Substitutions in a minibinder against a Paracoccus DUF4384 protein

The target is a DUF4384 domain-containing protein from Paracoccus.

Target sequence: MIRVLILMLLPGLAWAETRPPTGLLAVASPLPATIPFQVRAPEGQDYAIVLTDPEGARVISAYLRGGSVLRLLVPPGDHRLTVAPGPPEDWQGPEDLFGAPAATLPGPLPFRIANNRREGQSITLERAADGLRIGDRQDRTTCQIAEWSTERVTKTTPLGTELRWLDPELSTRSRPCD

Starting minibinder: MLEKKLFYLPNGEVLVTIKKPNKRKVKDILKDTLRENGLNPEDYEITSPFIDPIPGGFYFEFVLKRK

Folding the sequences together gives this model.
């Protein structure tokens, strides 16, 4: 009774967490998180998506509701993907996840800044006989279009003289490459 | 307010981020940031500038490689 109703009646076991929306849980890297990472996974359960560095330290973590699309910006590096699936009611928070073992998938996945590009990844997770695996993977790269234009600037000096000049105006637009 | 930071990337390149510089001074600020971290700007080349609009200005991101 008390054990079965811990989620309902006993405050000491109220560590069961509200089901997060699909999105960022935590960033542990000091590097800027600017590189696109997109993840899809099957309906029927939820997922903790964890990127780790080569030493196994967490870089960034996110929650993915099954059947939705996680769109995340991540730090640069070669990151390993660890996935912990589970039903939403088993969610215990960012550290304990679903209380079940997580699986580190074959990798790493590269995330790079090069040649005016933020070069990331888009993956689809699939069920296989031995757990989850990456069923489809594509490079996902952000390109930038940047244009300099001029704008007219007018300022009045302390002596009341009007100064005018052309000042560069920067306009940028980020989009998927190609 | 101007904010500038320097990071060493896992592949050995250098990342400099600059928030809200005066657009005419951004290259000078980049050089100053390198010098403040003990790096000679003449030893580096920019391999990947990236520029994002932010509230109140621009965020500049420079990846630099040793020549």
């Amino acid at each position: 009774m008390i054990r079965v109703l811990i989620l309902m009646l006993l405050p000491g076991l109220a560590w069961a967490e509200t089901r997060p929306p699909t999105g960022l849980l935590a960033v542990a890297s000091p590097l800027p998180a600017t590189i696109p990472f997109q993840v899809r996974a099957p309906e029927g359960q939820d997922y903790a998506i964890v990127l780790t560095d080569p030493e196994g330290a967490r870089v960034i973590s996110a929650y993915l509701r099954g059947g939705s699309v996680l769109r995340l910006l991540v730090p640069p590096g070669d990151h390993r993907l660890t996935v912990a699936p589970g039903p939403p009611e088993d969610w215990q928070g960012p550290e304990d996840l679903f209380g079940a073992p997580a699986a580190t998938l074959p990798g790493p996945l590269p995330f790079r800044i090069a040649n005016n590009r933020r070069e990331g990844q888009s993956i689809t997770l699939e069920r296989a006989a031995d757990g989850l695996r990456i069923g489809d993977r594509q490079d996902r790269t952000t390109c930038q279009i940047a244009e300099w234009s001029t704008e007219r600037v007018t300022k009045t000096t302390p002596l009341g003289t009007e100064l005018r000049w052309l000042d560069p105006e920067l306009s940028t637009r980020s989009r998927p490459c190609d | 307010m101007l904010e500038k930071k320097l990071f060493y990337l896992p592949n050995g390149e250098v990342l400099v981020t600059i928030k809200k510089p005066n657009k005419r001074k951004v290259k000078d600020i980049l050089k100053d940031t390198l010098r403040e971290n003990g790096l000679n700007p003449e030893d580096y080349e920019i391999t990947s500038p990236f520029i994002d609009p932010i509230p109140g200005g621009f965020y500049f991101e420079f990846v630099l490689k040793r020549k």

Every structure and every effect on binding described here comes from a computational prediction, and none has been measured.

The first mutant, L9V/I51S/P53E, is predicted to be very harmful. In the parent, which is the starting design, the binder's Leu9 lies on strand 1 against target Leu31 and Pro76. On strand 3, Ile51 makes a backbone hydrogen bond to target Gln144 and rests its side chain on Leu170 and Thr172, while Pro53 only grazes Thr172. The mutant shrinks hydrophobic side chains and exchanges a rigid proline for a charge. It cannot be placed reliably on the target, so its contacts are unknown and no one substitution can be blamed.

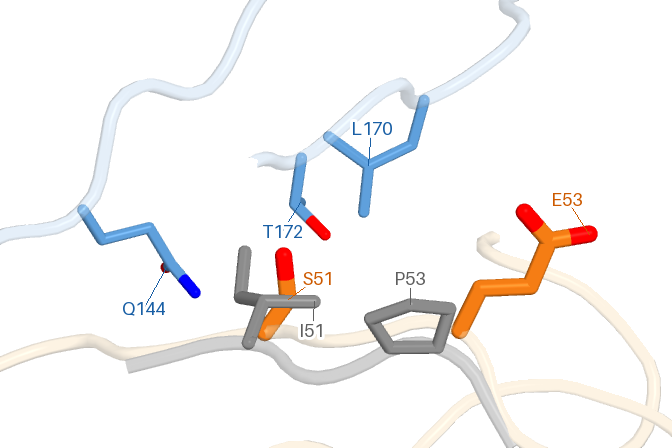
I51S and P53E laid onto the parent's pose near target Gln144, Leu170 and Thr172, with old side chains in gray, new ones in orange and target residues in blue. The close-ups each come from a single predicted structure, whose polar contacts are dashed; the text goes by what most predictions agree on, which may be fewer bonds.

T47V/I51P/F58Y is also predicted to be very harmful. The binder's Thr47 only brushes target Asn115 and Asn116, and Phe58, on strand 4, leans on Leu170. Proline has no amide hydrogen and fits poorly within a strand, so at position 51 it could disturb the backbone bond to Gln144. That remains an inference, since the mutant has no dependable pose.

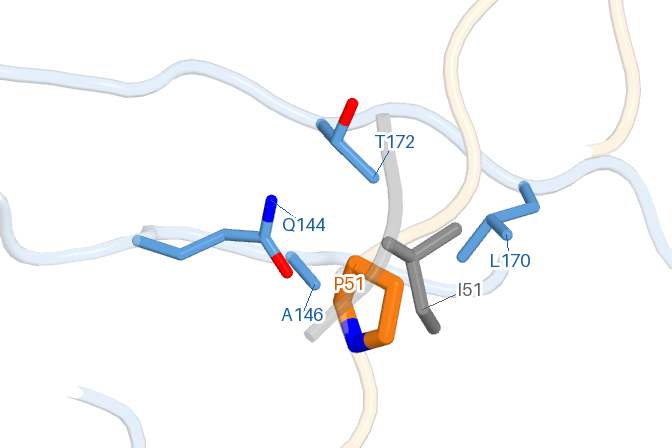
I51P laid onto the parent's pose, with target Gln144, Ala146, Leu170 and Thr172.

The prediction for Y8F/P10L/F58D is strongly harmful, and the binding mode becomes uncertain. The parent's Tyr8 and Pro10 sit at the fringe of the interface near target Leu31. Asp58 would bring a charge to where an aromatic ring meets target Leu170, a poor chemical match, though removing the proline from the loop after strand 1 could matter too.

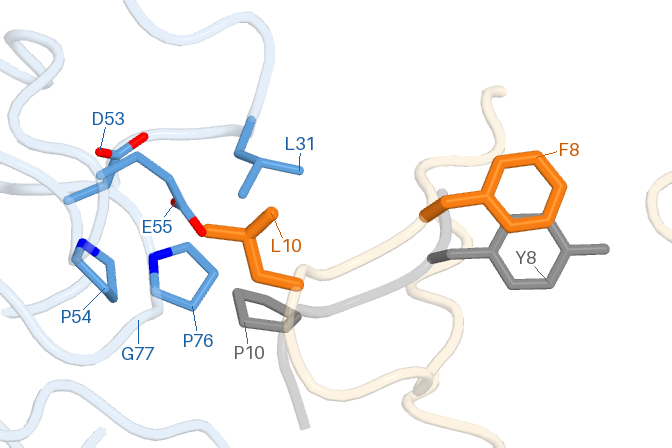
P10L and Y8F, with target residues including Leu31, Pro76 and Gly77.

F7V/I51H/F60V is predicted to do great harm. In the parent, Phe7 on strand 1 covers target Leu31 and Pro32, while Ile51 and Phe60, on strand 4, share Leu170. Valine reaches much less far than phenylalanine, and histidine is more polar than isoleucine, so both hydrophobic patches may suffer. No trustworthy complex emerges to show which matters more.

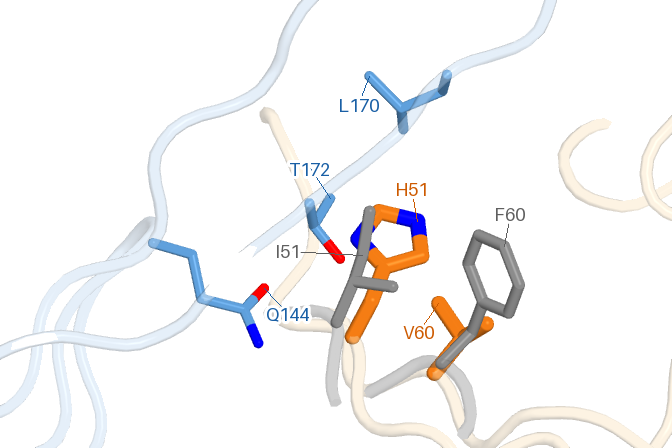
I51H and F60V beside target Gln144, Leu170 and Thr172.

F7D/F50I/E61D is predicted to be harmful, again without a settled pose. Besides putting a charge at binder position 7, it alters both sides of a contact with target Arg118. The parent's Phe50, on strand 3, lies across Asn116, Arg117, Arg118 and Gln144, and its Glu61, on strand 4, forms a salt bridge with that arginine. Aspartate keeps the charge but is a carbon shorter and may not reach.

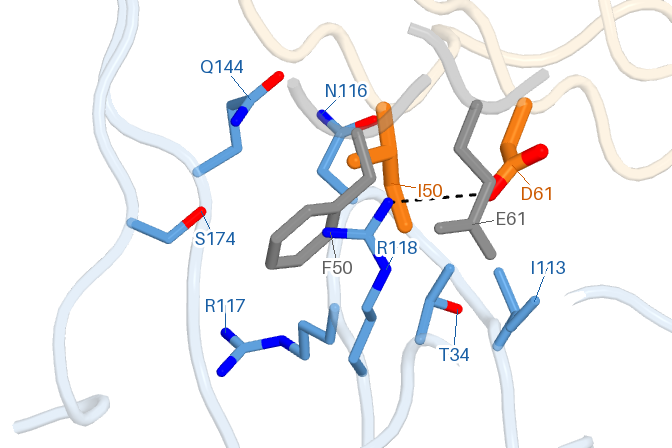
F50I and E61D among target residues including Asn116, Arg117, Arg118 and Gln144.

F7I alone is predicted to be very harmful, and here the effect belongs to one position. Isoleucine is hydrophobic and suits a strand, yet the mutant no longer docks convincingly. Target Leu31 and Pro32 therefore seem to need more than a greasy neighbour, perhaps the flat face of a ring, which stacks well on proline. This fits the earlier mutants carrying Val7 and Asp7.

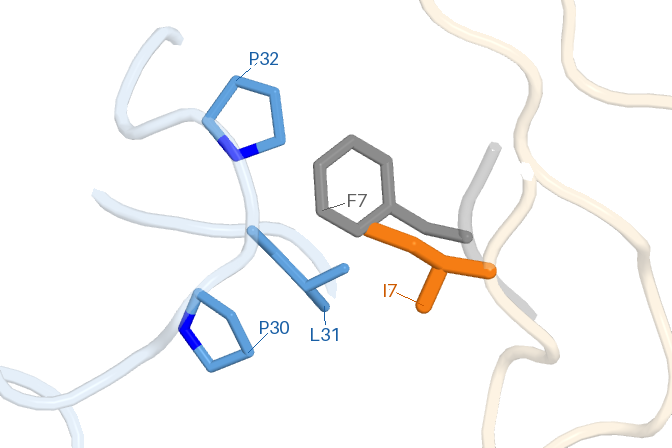
F7I next to target Pro30, Leu31 and Pro32.

L15P, too, comes out as very harmful in the prediction, with no reliable placement. The binder's Leu15 sits on strand 2 and also contacts target Pro32. Proline would remove that reach and probably distort the binder's sheet, so the result may reflect the fold as much as the contact.

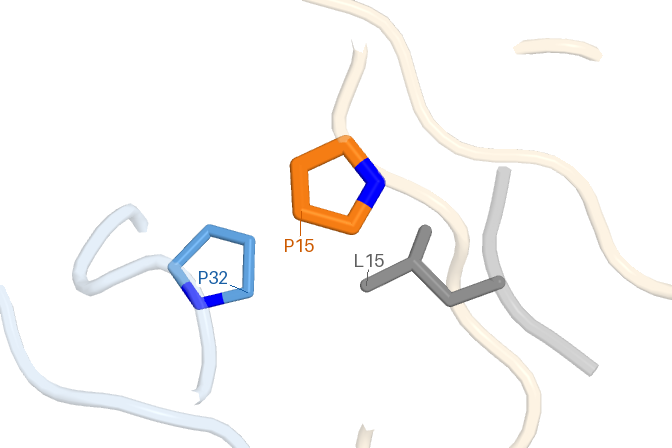
L15P laid onto the parent's pose beside target Pro32.

D52A is predicted to be harmful. The parent's Asp52, on strand 3, forms a salt bridge with target Arg118, which alanine cannot do, and the pose becomes doubtful. Glu61 is still present, which suggests that it cannot stand in for the aspartate.

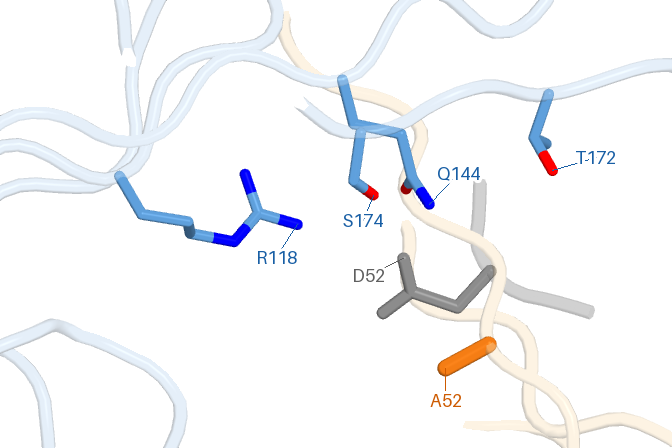
D52A with target Arg118, Gln144, Thr172 and Ser174.

For R24K/F58P/E61K, the predicted effect is severely harmful. The binder's Arg24, in a loop, pairs with target Asp167 and touches Pro168, and lysine at least preserves its charge. The other changes are harsher: Pro58 interrupts strand 4, and Lys61 would face the like charge of target Arg118. Either could explain why no credible complex is found.

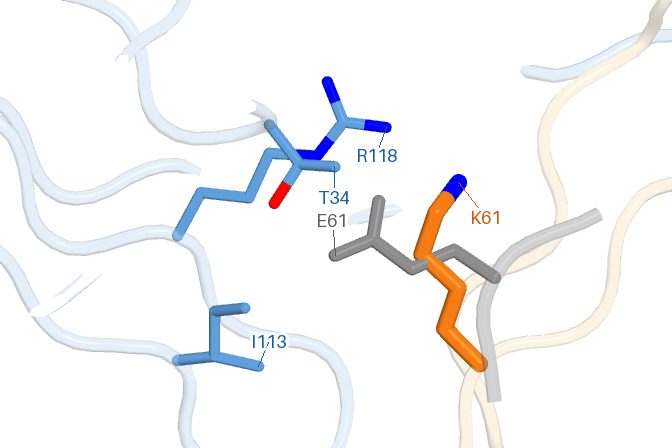
E61K near target Thr34, Ile113 and Arg118.

P53A is predicted to be harmful and leaves the docking uncertain. The binder's Pro53 hardly meets target Thr172, so contacts do not explain this. The proline may instead help shape the end of strand 3.

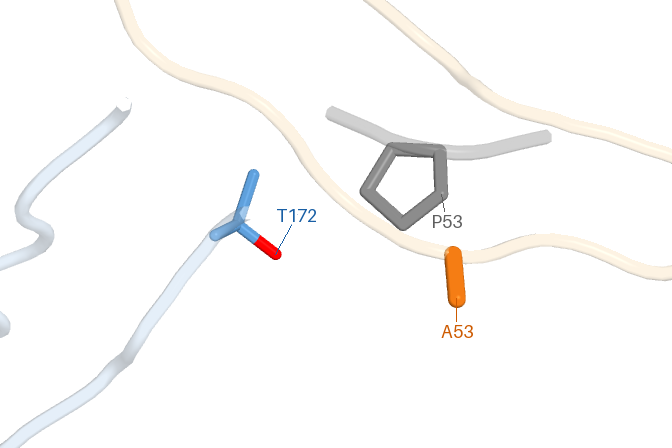
P53A beside target Thr172.

K25S is predicted to be very helpful, and this mutant becomes the parent. Neither lysine nor serine at this binder loop position has a lasting contact with the target, but the interface changes elsewhere. The binder's Leu15 now reaches target Ile113, and Glu61 lies against Thr34 and hydrogen bonds to it. Meanwhile, binder Arg24 loses its salt bridge to Asp167, and Ser48 loses its contact with Ala114 and its hydrogen bond to the backbone of Asn116. The effect appears indirect, perhaps a change in the loop that lets the sheet sit differently.

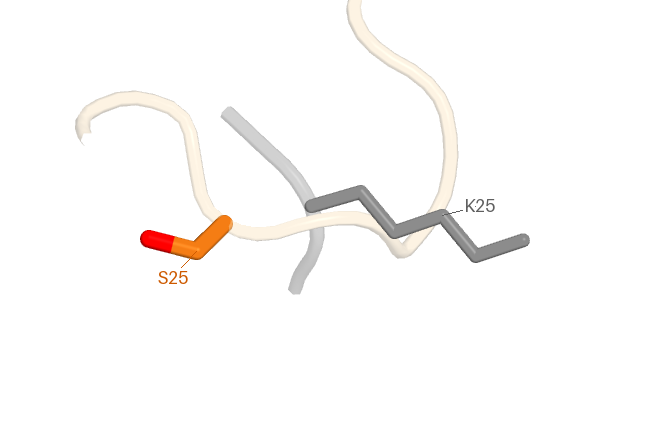
K25S, with no target residue close enough to be drawn.

On the new parent, F50L is predicted to be harmful. Leucine keeps the binder's contacts with target Asn116, Arg117, Arg118 and Gln144, but misses Thr142, which Phe50 reaches in this parent. New contacts from binder Lys23 to Leu170 and from Asp52 to Gln144 do not make up the difference. With these neighbours, the smaller side chain may fill the site less well.

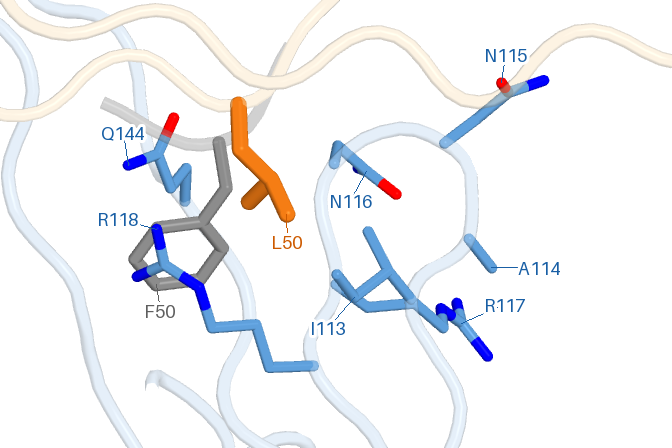
F50L against the target stretch from Ile113 to Arg118, with Gln144.

D52N/Y59V/V63I is predicted to be strongly harmful. The binder's Asn52 has the shape of aspartate without the charge, and the salt bridge to target Arg118 dwindles to a glancing contact. On strand 4, Val59 gives up the tyrosine's light touch on Pro32, Thr34 and Arg118, while Ile63 stays on Ile113 and adds Ala114. Binder Pro10 gains Leu31, but Leu15 leaves Ile113, Phe50 leaves Thr142, and Glu61 loses its hydrogen bond to Thr34. The missing charge is a plausible cause given D52A, although this mutant does not isolate it.

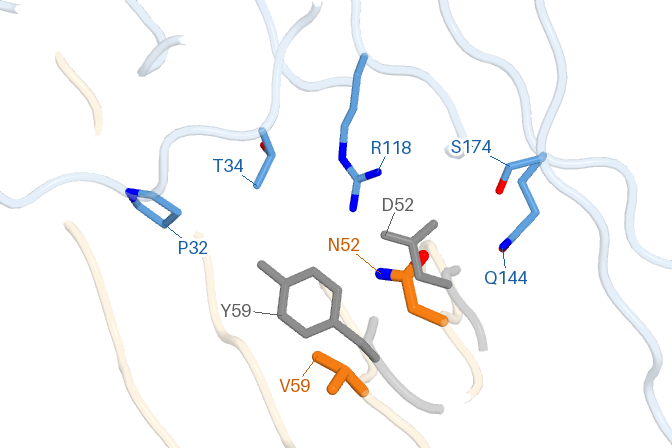
D52N and Y59V with target Pro32, Thr34, Arg118, Gln144 and Ser174.

F50L/I51A/E61Q is predicted to be helpful and is carried forward as the parent, with Ser25 retained. The binder shifts on the target, and its Pro10 settles onto Leu31. Leu50 again covers target Asn116, Arg117, Arg118 and Gln144. Ala51 gives up the packing on Leu170 and Thr172 but keeps the backbone hydrogen bond to Gln144, so a large side chain is evidently not required there. Gln61 trades the salt bridge for a hydrogen bond to Arg118 and still bonds to Thr34, though it no longer packs against Thr34 or Ile113. Since F50L alone is predicted to hurt, the gain must involve I51A, E61Q or the combination. A substitution can behave differently when its neighbours change.

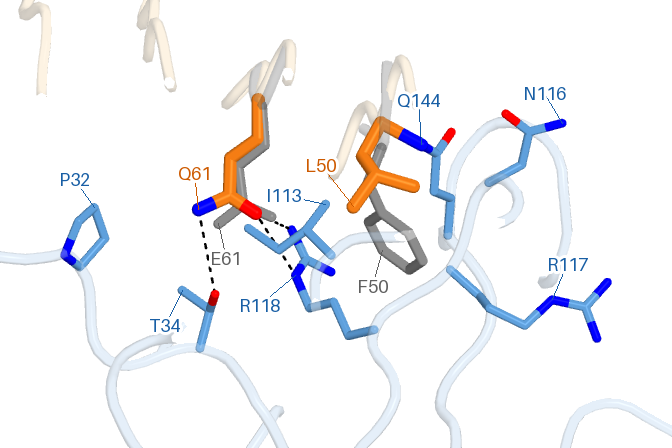
F50L and E61Q, with the old binder laid onto the new pose, near target residues including Thr34, Asn116, Arg118 and Gln144.

S48W/A51H/I54L is predicted to be very harmful. In the parent, Ser48 only skims target Asn115 and Asn116, and Ile54 lies in a loop without a persistent contact. Tryptophan and histidine add bulk to strand 3 and might crowd its approach to Gln144, but the pose is too uncertain to confirm a clash.

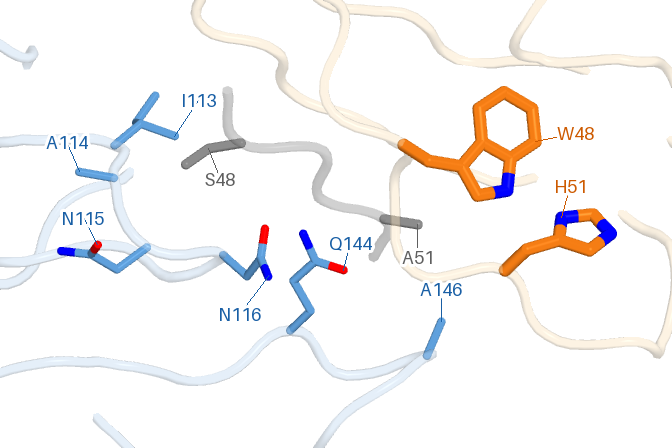
S48W and A51H laid onto the parent's pose, near target residues including Asn115, Asn116 and Gln144.

L15A/L50I/P53A is likewise predicted to be very harmful, with no clear binding mode. Alanine at binder position 15 is probably too short to span target Pro32 and Ile113. Isoleucine at 50 branches closer to the backbone than leucine and may fit less well against Asn116 through Arg118. P53A is also unfavourable alone in the starting design, so all three are suspects.

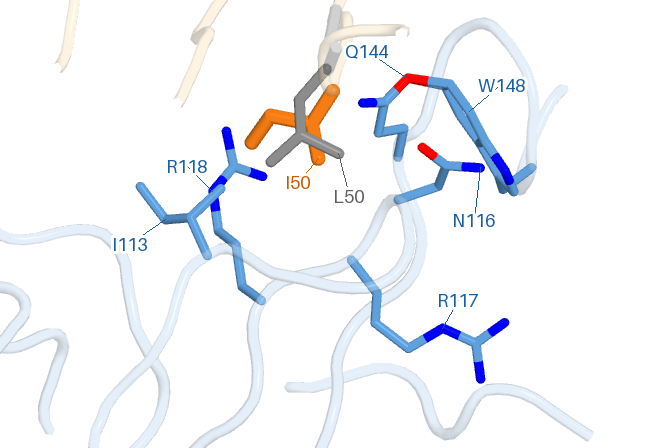
L50I laid onto the parent's pose, with target residues including Asn116, Arg117, Arg118 and Gln144.

The best design overall is the starting minibinder with K25S/F50L/I51A/E61Q. It is predicted to bind far better than the start, and its interface is modelled with confidence.

Final sequence: MLEKKLFYLPNGEVLVTIKKPNKRSVKDILKDTLRENGLNPEDYEITSPLADPIPGGFYFQFVLKRK

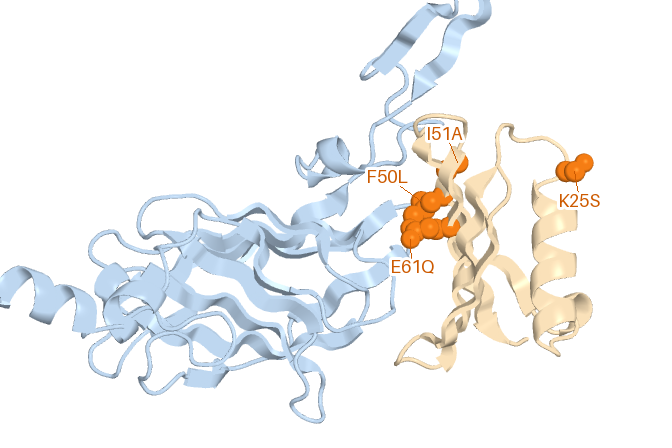
The whole final complex, with the target in pale blue, the binder in pale orange and the side chains that differ from the start as orange spheres.

For this target, the predictions favor a binder sheet that joins a hydrophobic patch to a polar one. The hydrophobic part uses binder Phe7, Leu9, Pro10 and Leu15 on target Leu31 and Pro32, with Leu15 and Val63 on Ile113. The aromatic ring at 7 has the most direct support. The polar part centres on target Arg118 and Gln144. It favors the negative charge of Asp52, a long hydrogen-bonding side chain at 61 that reaches Thr34 and Arg118, and a backbone at 51 able to bond to Gln144, for which alanine is enough. Position 50 needs a sizeable hydrophobic residue: phenylalanine alongside Ile51 and Glu61, or leucine alongside Ala51 and Gln61. Serine at 25 and proline at 53 are favored despite making little or no contact.

The predictions argue against replacing Phe7, neutralising Asp52 and introducing proline into a strand. Isoleucine at 50, added bulk at 48, histidine at 51, and lysine or aspartate at 61 are also suspect, although each appears only together with other substitutions.